Mutations in a minibinder against a Halomonadaceae oxidoreductase domain

This site mixes exposed aromatic rings with acidic and basic side chains. A binder has to cover the rings without leaving the neighbouring charges stripped of water and short of a partner. The target is a Gfo/Idh/MocA-like oxidoreductase N-terminal domain-containing protein from Halomonadaceae, and the binder is a helical miniprotein of 68 residues.

Target sequence: MSQHAGGGLFRALLHWRPLGRSGKKARRRLPVIVCGLDYAHYRVLTRLARSRRYIALAAIDDYPWHHGTQVEGVRVYYPSEVPSLVERHGVVAVVYCHDDDLAVFADETRERLATQGVPYVCRRTTRISRPS

Starting binder sequence: MSKYKRMVEEGKLREYLMEKGPDMTLEELLQIFREVYNALPEEEKKDFTFFFAHVLRRILERMRARAQ

All structures and changes in binding here are computed, and none has been checked by measurement. Each round mutates the template, meaning the best design so far.

In the starting model, binder residues Val8, Leu40, Glu44, Phe48 and Phe51 surround the target's Tyr39. The binder's Leu13 and Arg14 make backbone hydrogen bonds with target Asp38, and its Glu44 and Asp47 form salt bridges with target Arg43.

Round 1 combines Arg14Pro and Arg58Gln. If both mutations are made, the binder is predicted to bind the target worse. In the template, Arg14 on helix 2 lies against target Leu37 and Asp38, Arg58 on helix 4 hydrogen-bonds to target His66, and both pair with target Asp61. The variant has no reliable placement, so its contacts are unknown. Proline lacks a backbone NH and may disturb the bond to Asp38, but both salt-bridging side chains are also gone, and these effects cannot be separated. The template stays.

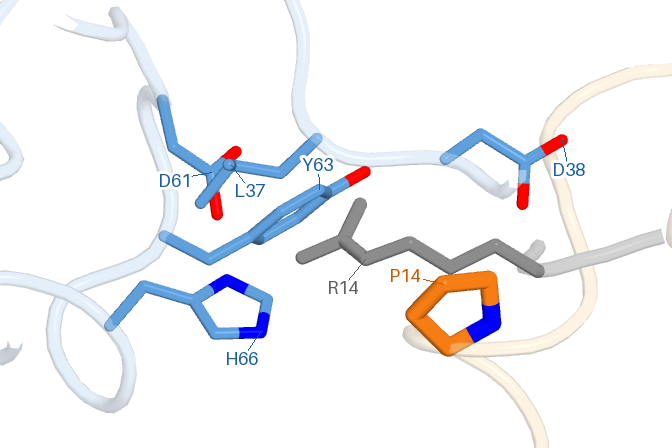
Arg14Pro, with the old side chain in gray, the new one in orange, and target Leu37, Asp38, Asp61, Tyr63 and His66 in blue. These views use one predicted model apiece and draw its polar contacts as dashes; the discussion ignores those that don't recur across predictions.

Round 2 is Glu15Lys, on helix 2. As a result, predicted affinity increases greatly. The glutamate only grazes target Asp38, whereas the lysine forms a salt bridge with target Asp62 and rests against Tyr63 and Trp65. Reversing the charge probably suits this acidic loop, and lysine's methylene chain can lie along aromatic rings. Elsewhere, binder Met18 gains contact with target Trp65 and binder Asp47 with target Tyr39, while binder Lys12 loses its salt bridge to target Asp100. Lys15 is carried forward.

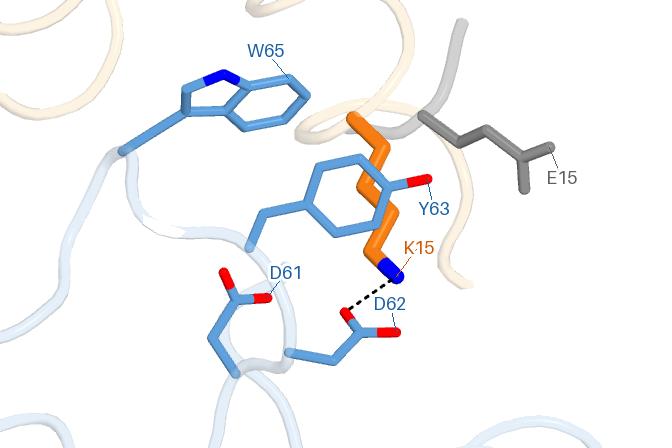
Glu15Lys beside target Asp61, Asp62, Tyr63 and Trp65.

Round 3 is Phe48Lys, on helix 4. Modelling it suggests much poorer binding to the target. Phe48 sits against target Tyr39, and with lysine there the binder finds no dependable position. The likely cause is that a charge replaces a ring in the largely nonpolar enclosure around that tyrosine. Phe48 is kept.

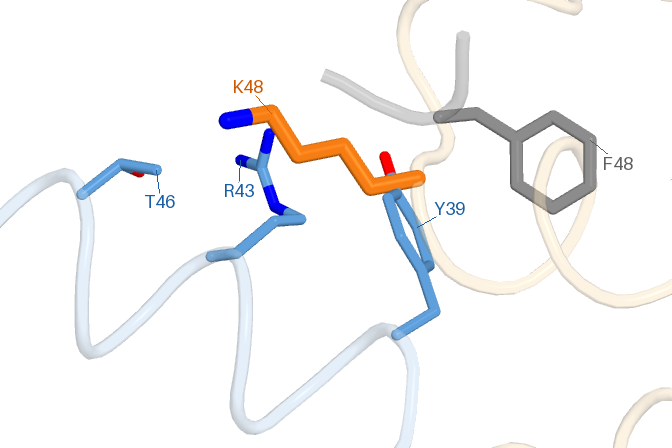
Phe48Lys laid onto the template's pose, with target Tyr39, Arg43 and Thr46.

Round 4 combines Arg14Phe and Arg58Gln. Computed affinity after these mutations stands above that of the template. Phe14 retains the arginine's packing against target Leu37, Asp38 and His66 and the backbone bond to Asp38, but gives up the Asp61 salt bridge and hydrogen bonds to Leu37 and His66. In this template Arg58 bonds to the backbone of target Trp65 and contacts His66 and Thr69, whereas Gln58 only brushes Trp65 and His66.

Nearby, binder Arg62 gains packing and a hydrogen bond with target Tyr63, binder Met18 reaches target His66, and binder Lys15 leaves the two target rings it had touched. Phenylalanine may fill the same space at a lower cost in desolvation, though neither mutation can take the credit alone. Both enter the template.

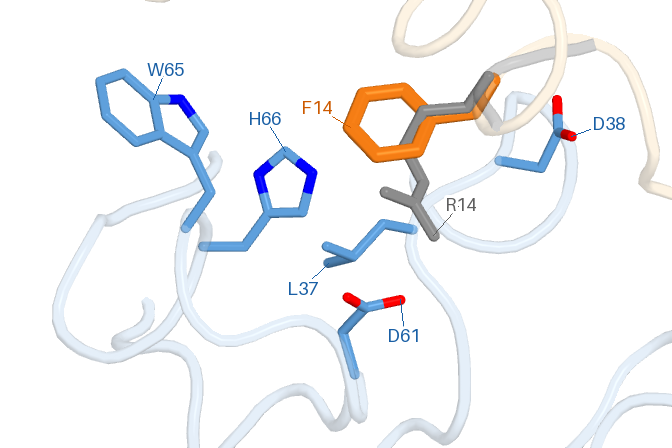
Arg14Phe among target Leu37, Asp38, Asp61, Trp65 and His66.

Round 5 is Ala53Leu, on helix 4. With it in place, the binder appears to match the template in predicted affinity. Neither residue makes lasting contact with the target, so the extra nonpolar surface presumably has nothing there to cover. Ala53 stays.

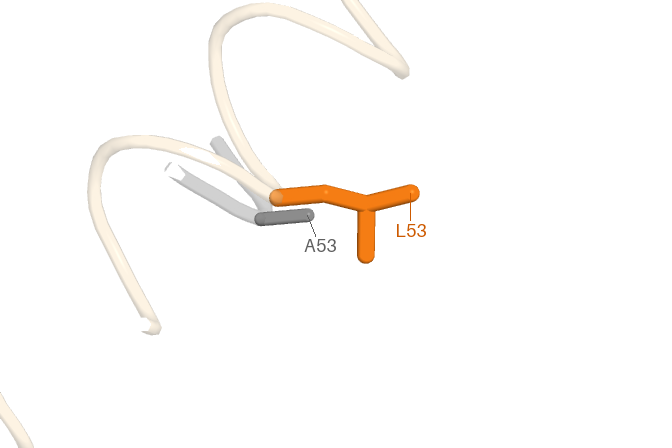
Ala53Leu, with no target residue near enough to be drawn.

Round 6 combines His54Asn and Glu61Ile, both on helix 4. If these are made, the binder is expected to bind far worse. His54 rests on target Val71, while the smaller asparagine scarcely reaches Gln70 and Val71. Binder position 61 is marginal either way, skimming target Trp65 as glutamate and Trp65 and Thr69 as isoleucine. Binder Gln58 gains a hydrogen bond to target Thr69, but binder Arg62 loses target Tyr63, and binder Glu9 loses a backbone bond to target His98. The lost histidine packing plausibly contributes, although it is not tested alone. The pair is dropped.

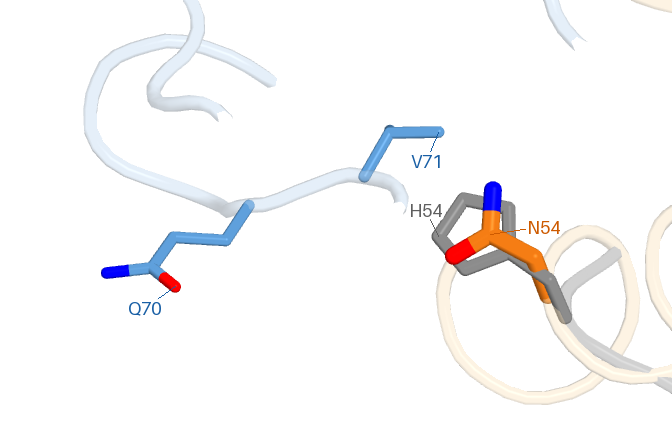
His54Asn next to target Gln70 and Val71.

Round 7 is Glu9Lys, on helix 1. Predicted affinity roughly holds as a result. Both residues make the backbone hydrogen bond to target His98, which may explain why the side chain's charge matters little. Binder Val8 and Ala39 pick up contacts with target Ile128 to no evident benefit. The template keeps Glu9.

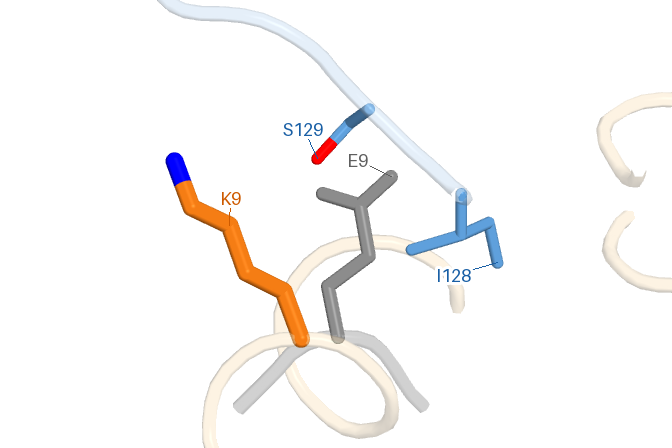
Glu9Lys with target Ile128 and Ser129.

Round 8 is Leu13Ser, on helix 2. The calculation suggests poorer binding. Serine keeps the backbone bond to target Asp38 and adds another hydrogen bond to the same residue. At target Tyr63, binder Lys15 gains contact while binder Arg62 loses its hold. A new hydrogen bond may be worth little when it replaces one to water, and leucine, the better helix former, may help keep this segment in position. Leu13 stays.

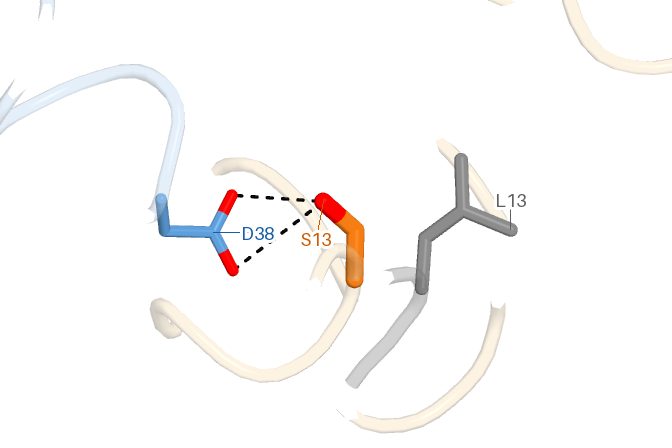
Leu13Ser beside target Asp38.

Round 9 combines Gly11Leu, in the loop before helix 2, and Glu43Asp, on helix 4. Modelled affinity afterwards stands far below that of the template. Gly11 makes only glancing contact with target Asp38 and His98, whereas leucine presses against Asp38, Ala40, Cys97 and His98. Binder Glu9 loses its backbone bond to target His98, and binder position 43 has no persistent contact in either form. The leucine may crowd the loop or deny it a conformation open to glycine, but a share for Glu43Asp cannot be excluded. Neither is retained.

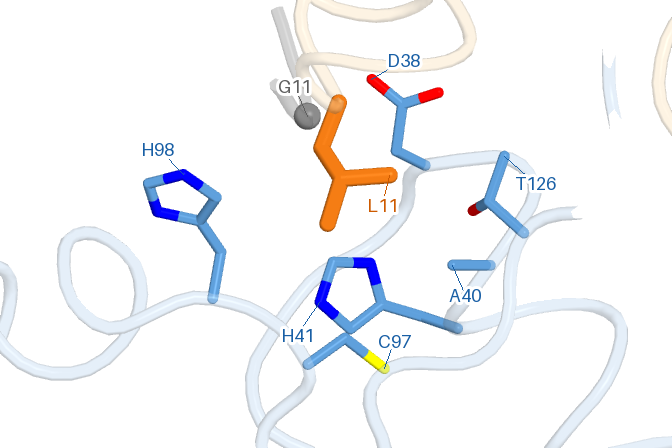
Gly11Leu among target Asp38, Ala40, His41, Cys97, His98 and Thr126.

Round 10 is Phe48Asp. With aspartate in place, the modelled binder falls far short of the template. The ring that lay against target Tyr39 is gone, and no trustworthy bound arrangement emerges. Since both a positive and a negative residue fare badly here, the position probably needs nonpolar bulk. Phe48 remains.

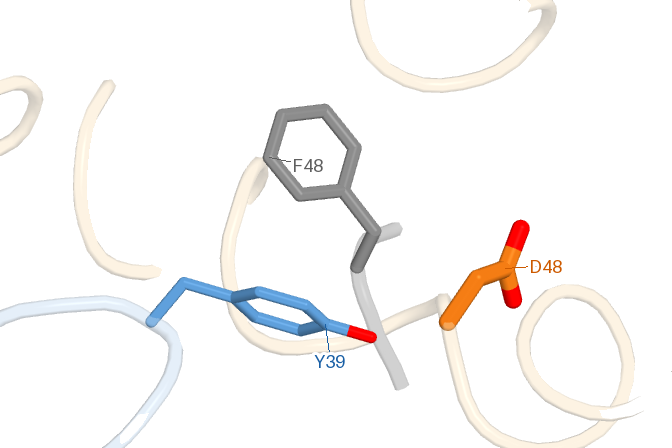
Phe48Asp laid onto the template's pose, beside target Tyr39.

Round 11 combines Leu13His and Glu61Phe. If both are made, the prediction is for much weaker binding. His13 loses the leucine's backbone bond to target Asp38 and hardly meets that residue, while Phe61 lacks even the glutamate's faint contact with target Trp65. Binder Phe50 also parts from target Tyr42, and binder Arg62 from target Tyr63. A shift at the start of helix 2 could unseat other parts of the interface, though either mutation may contribute. The template is unchanged.

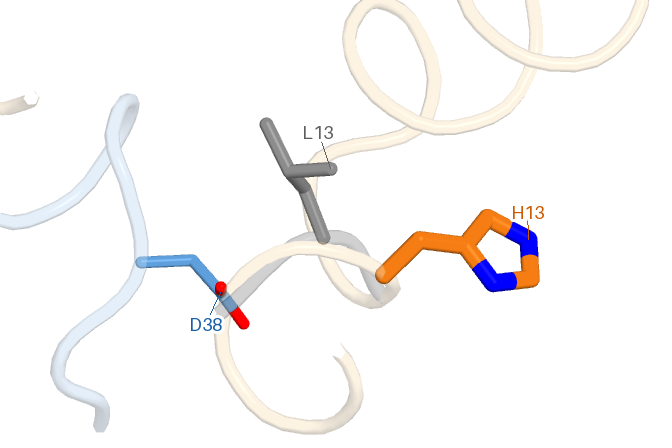
Leu13His next to target Asp38.

Round 12 is Met18Leu, on helix 2. Computed affinity stays about the same as a result. Methionine contacts target His66, whereas leucine lies against target Tyr63 and Trp65, and binder Gln58 gains a hydrogen bond to that tryptophan. This looks like an even trade between neighbouring rings. Met18 is kept.

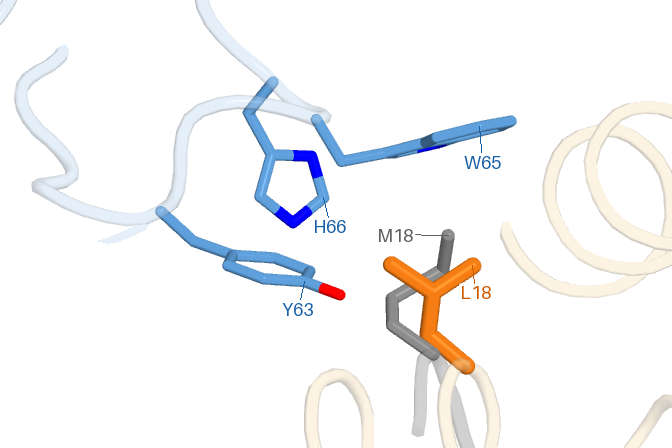
Met18Leu with target Tyr63, Trp65 and His66.

Round 13 is Phe14Asp. Modelling points to poorer binding. Aspartate keeps the backbone bond to target Asp38, still touches Asp38 and His66, and adds a hydrogen bond to His66. However, it loses target Leu37 and brings a negative charge close to target Asp61. Binder Lys15 returns to target Tyr63 and Trp65 as binder Arg62 leaves Tyr63. Charge repulsion and reduced nonpolar contact probably outweigh the gains. Phe14 stays.

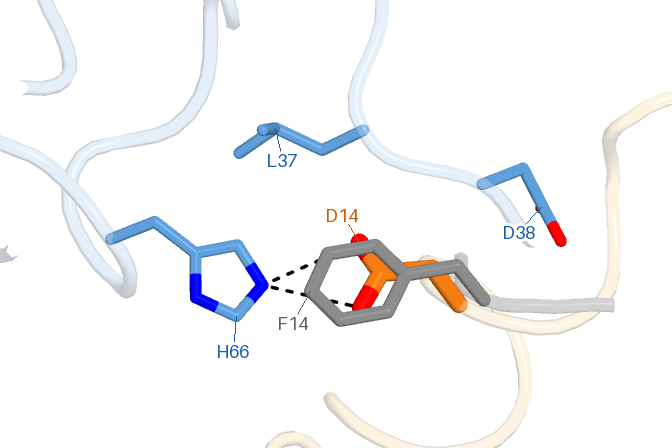
Phe14Asp with target Leu37, Asp38 and His66.

Round 14 is Phe51Lys, on helix 4. Expected affinity after this mutation stands far below that of the template. Phe51 spans target Asp38, Tyr39 and Tyr42, and the lysine variant cannot be placed with any certainty. Even with an aspartate nearby, a flexible charged chain seems unable to stand in for a broad ring. Phe51 is retained.

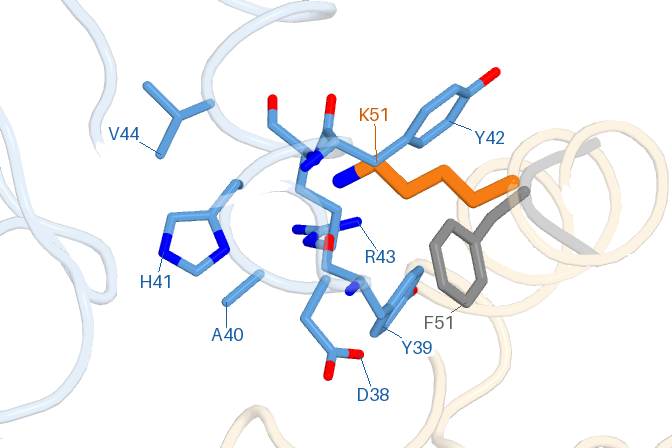
Phe51Lys laid onto the template's pose, with the target stretch from Asp38 to Val44.

Round 15 is Phe14His. With histidine in place, the binder is predicted to roughly match the template. It reproduces the phenylalanine's packing against target Leu37, Asp38 and His66, along with the backbone bond to Asp38. A flat, mostly uncharged ring seems sufficient here, even a polar one. The template keeps Phe14.

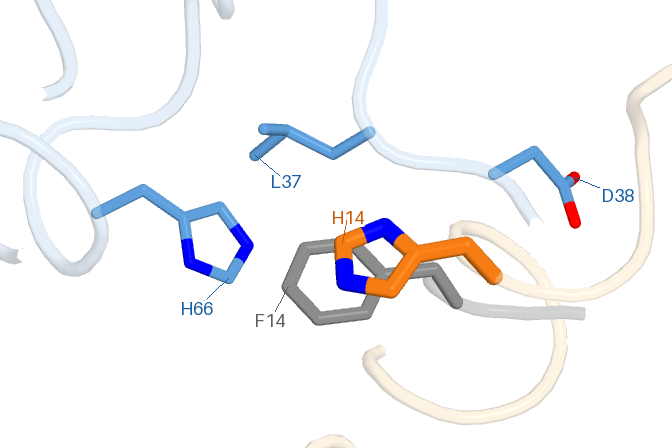
Phe14His beside target Leu37, Asp38 and His66.

Round 16 is Phe50Gly, on helix 4. If it is made, the binder is predicted to bind better. Phe50 leans on target Tyr42, while glycine makes almost no contact with it. The contacts do not explain the gain, and glycine usually makes a helix less stable. Gly50 is carried forward.

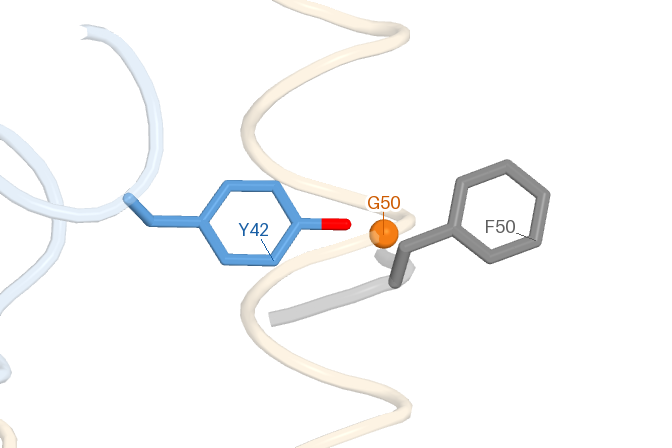
Phe50Gly next to target Tyr42.

The best design overall is the round 16 variant, which carries Arg14Phe, Glu15Lys, Phe50Gly and Arg58Gln. Its predicted binding is far better than that of the starting design, and its interface is modelled with confidence.

Final binder sequence: MSKYKRMVEEGKLFKYLMEKGPDMTLEELLQIFREVYNALPEEEKKDFTGFFAHVLRQILERMRARAQ

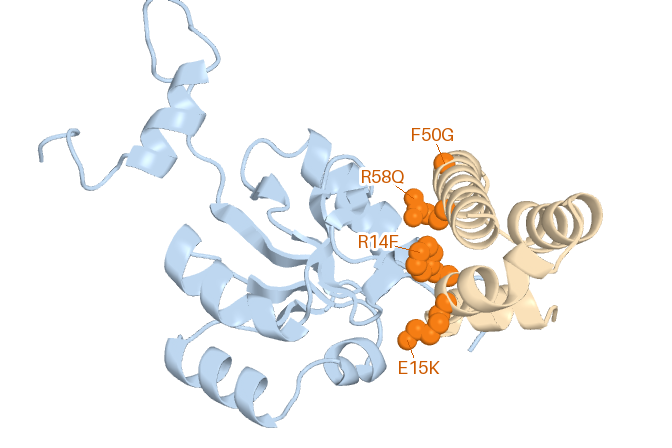
The whole final complex, with the target in pale blue, the binder in pale orange and the side chains that differ from the start as orange spheres.

The predictions favor a binder that encloses target Tyr39, with phenylalanines at binder positions 48 and 51, supported by Val8 and Leu40. Beside them, binder Glu44 and Asp47 pair with target Arg43, though neither is varied here. Binder residues 12 to 14 hold target Asp38 through backbone hydrogen bonds, with leucine preferred at 13 and a ring, phenylalanine or histidine, at 14. Lysine is strongly favored over glutamate at 15, near the target's acidic loop, although its salt bridge is not among the final model's steady contacts. Binder His54 on target Val71 and binder Arg62 on target Tyr63 look worth preserving, on less direct evidence. Binder position 50 does better as glycine than as phenylalanine, and positions 9, 18 and 53 tolerate the replacements tried.

The predictions disfavor either charge at binder position 48, lysine at 51, an acid at 14 or 15, and serine at 13. Proline at 14, histidine at 13, leucine at 11, asparagine at 54 and large nonpolar residues at 61 also call for caution, though each appears only in a paired mutation.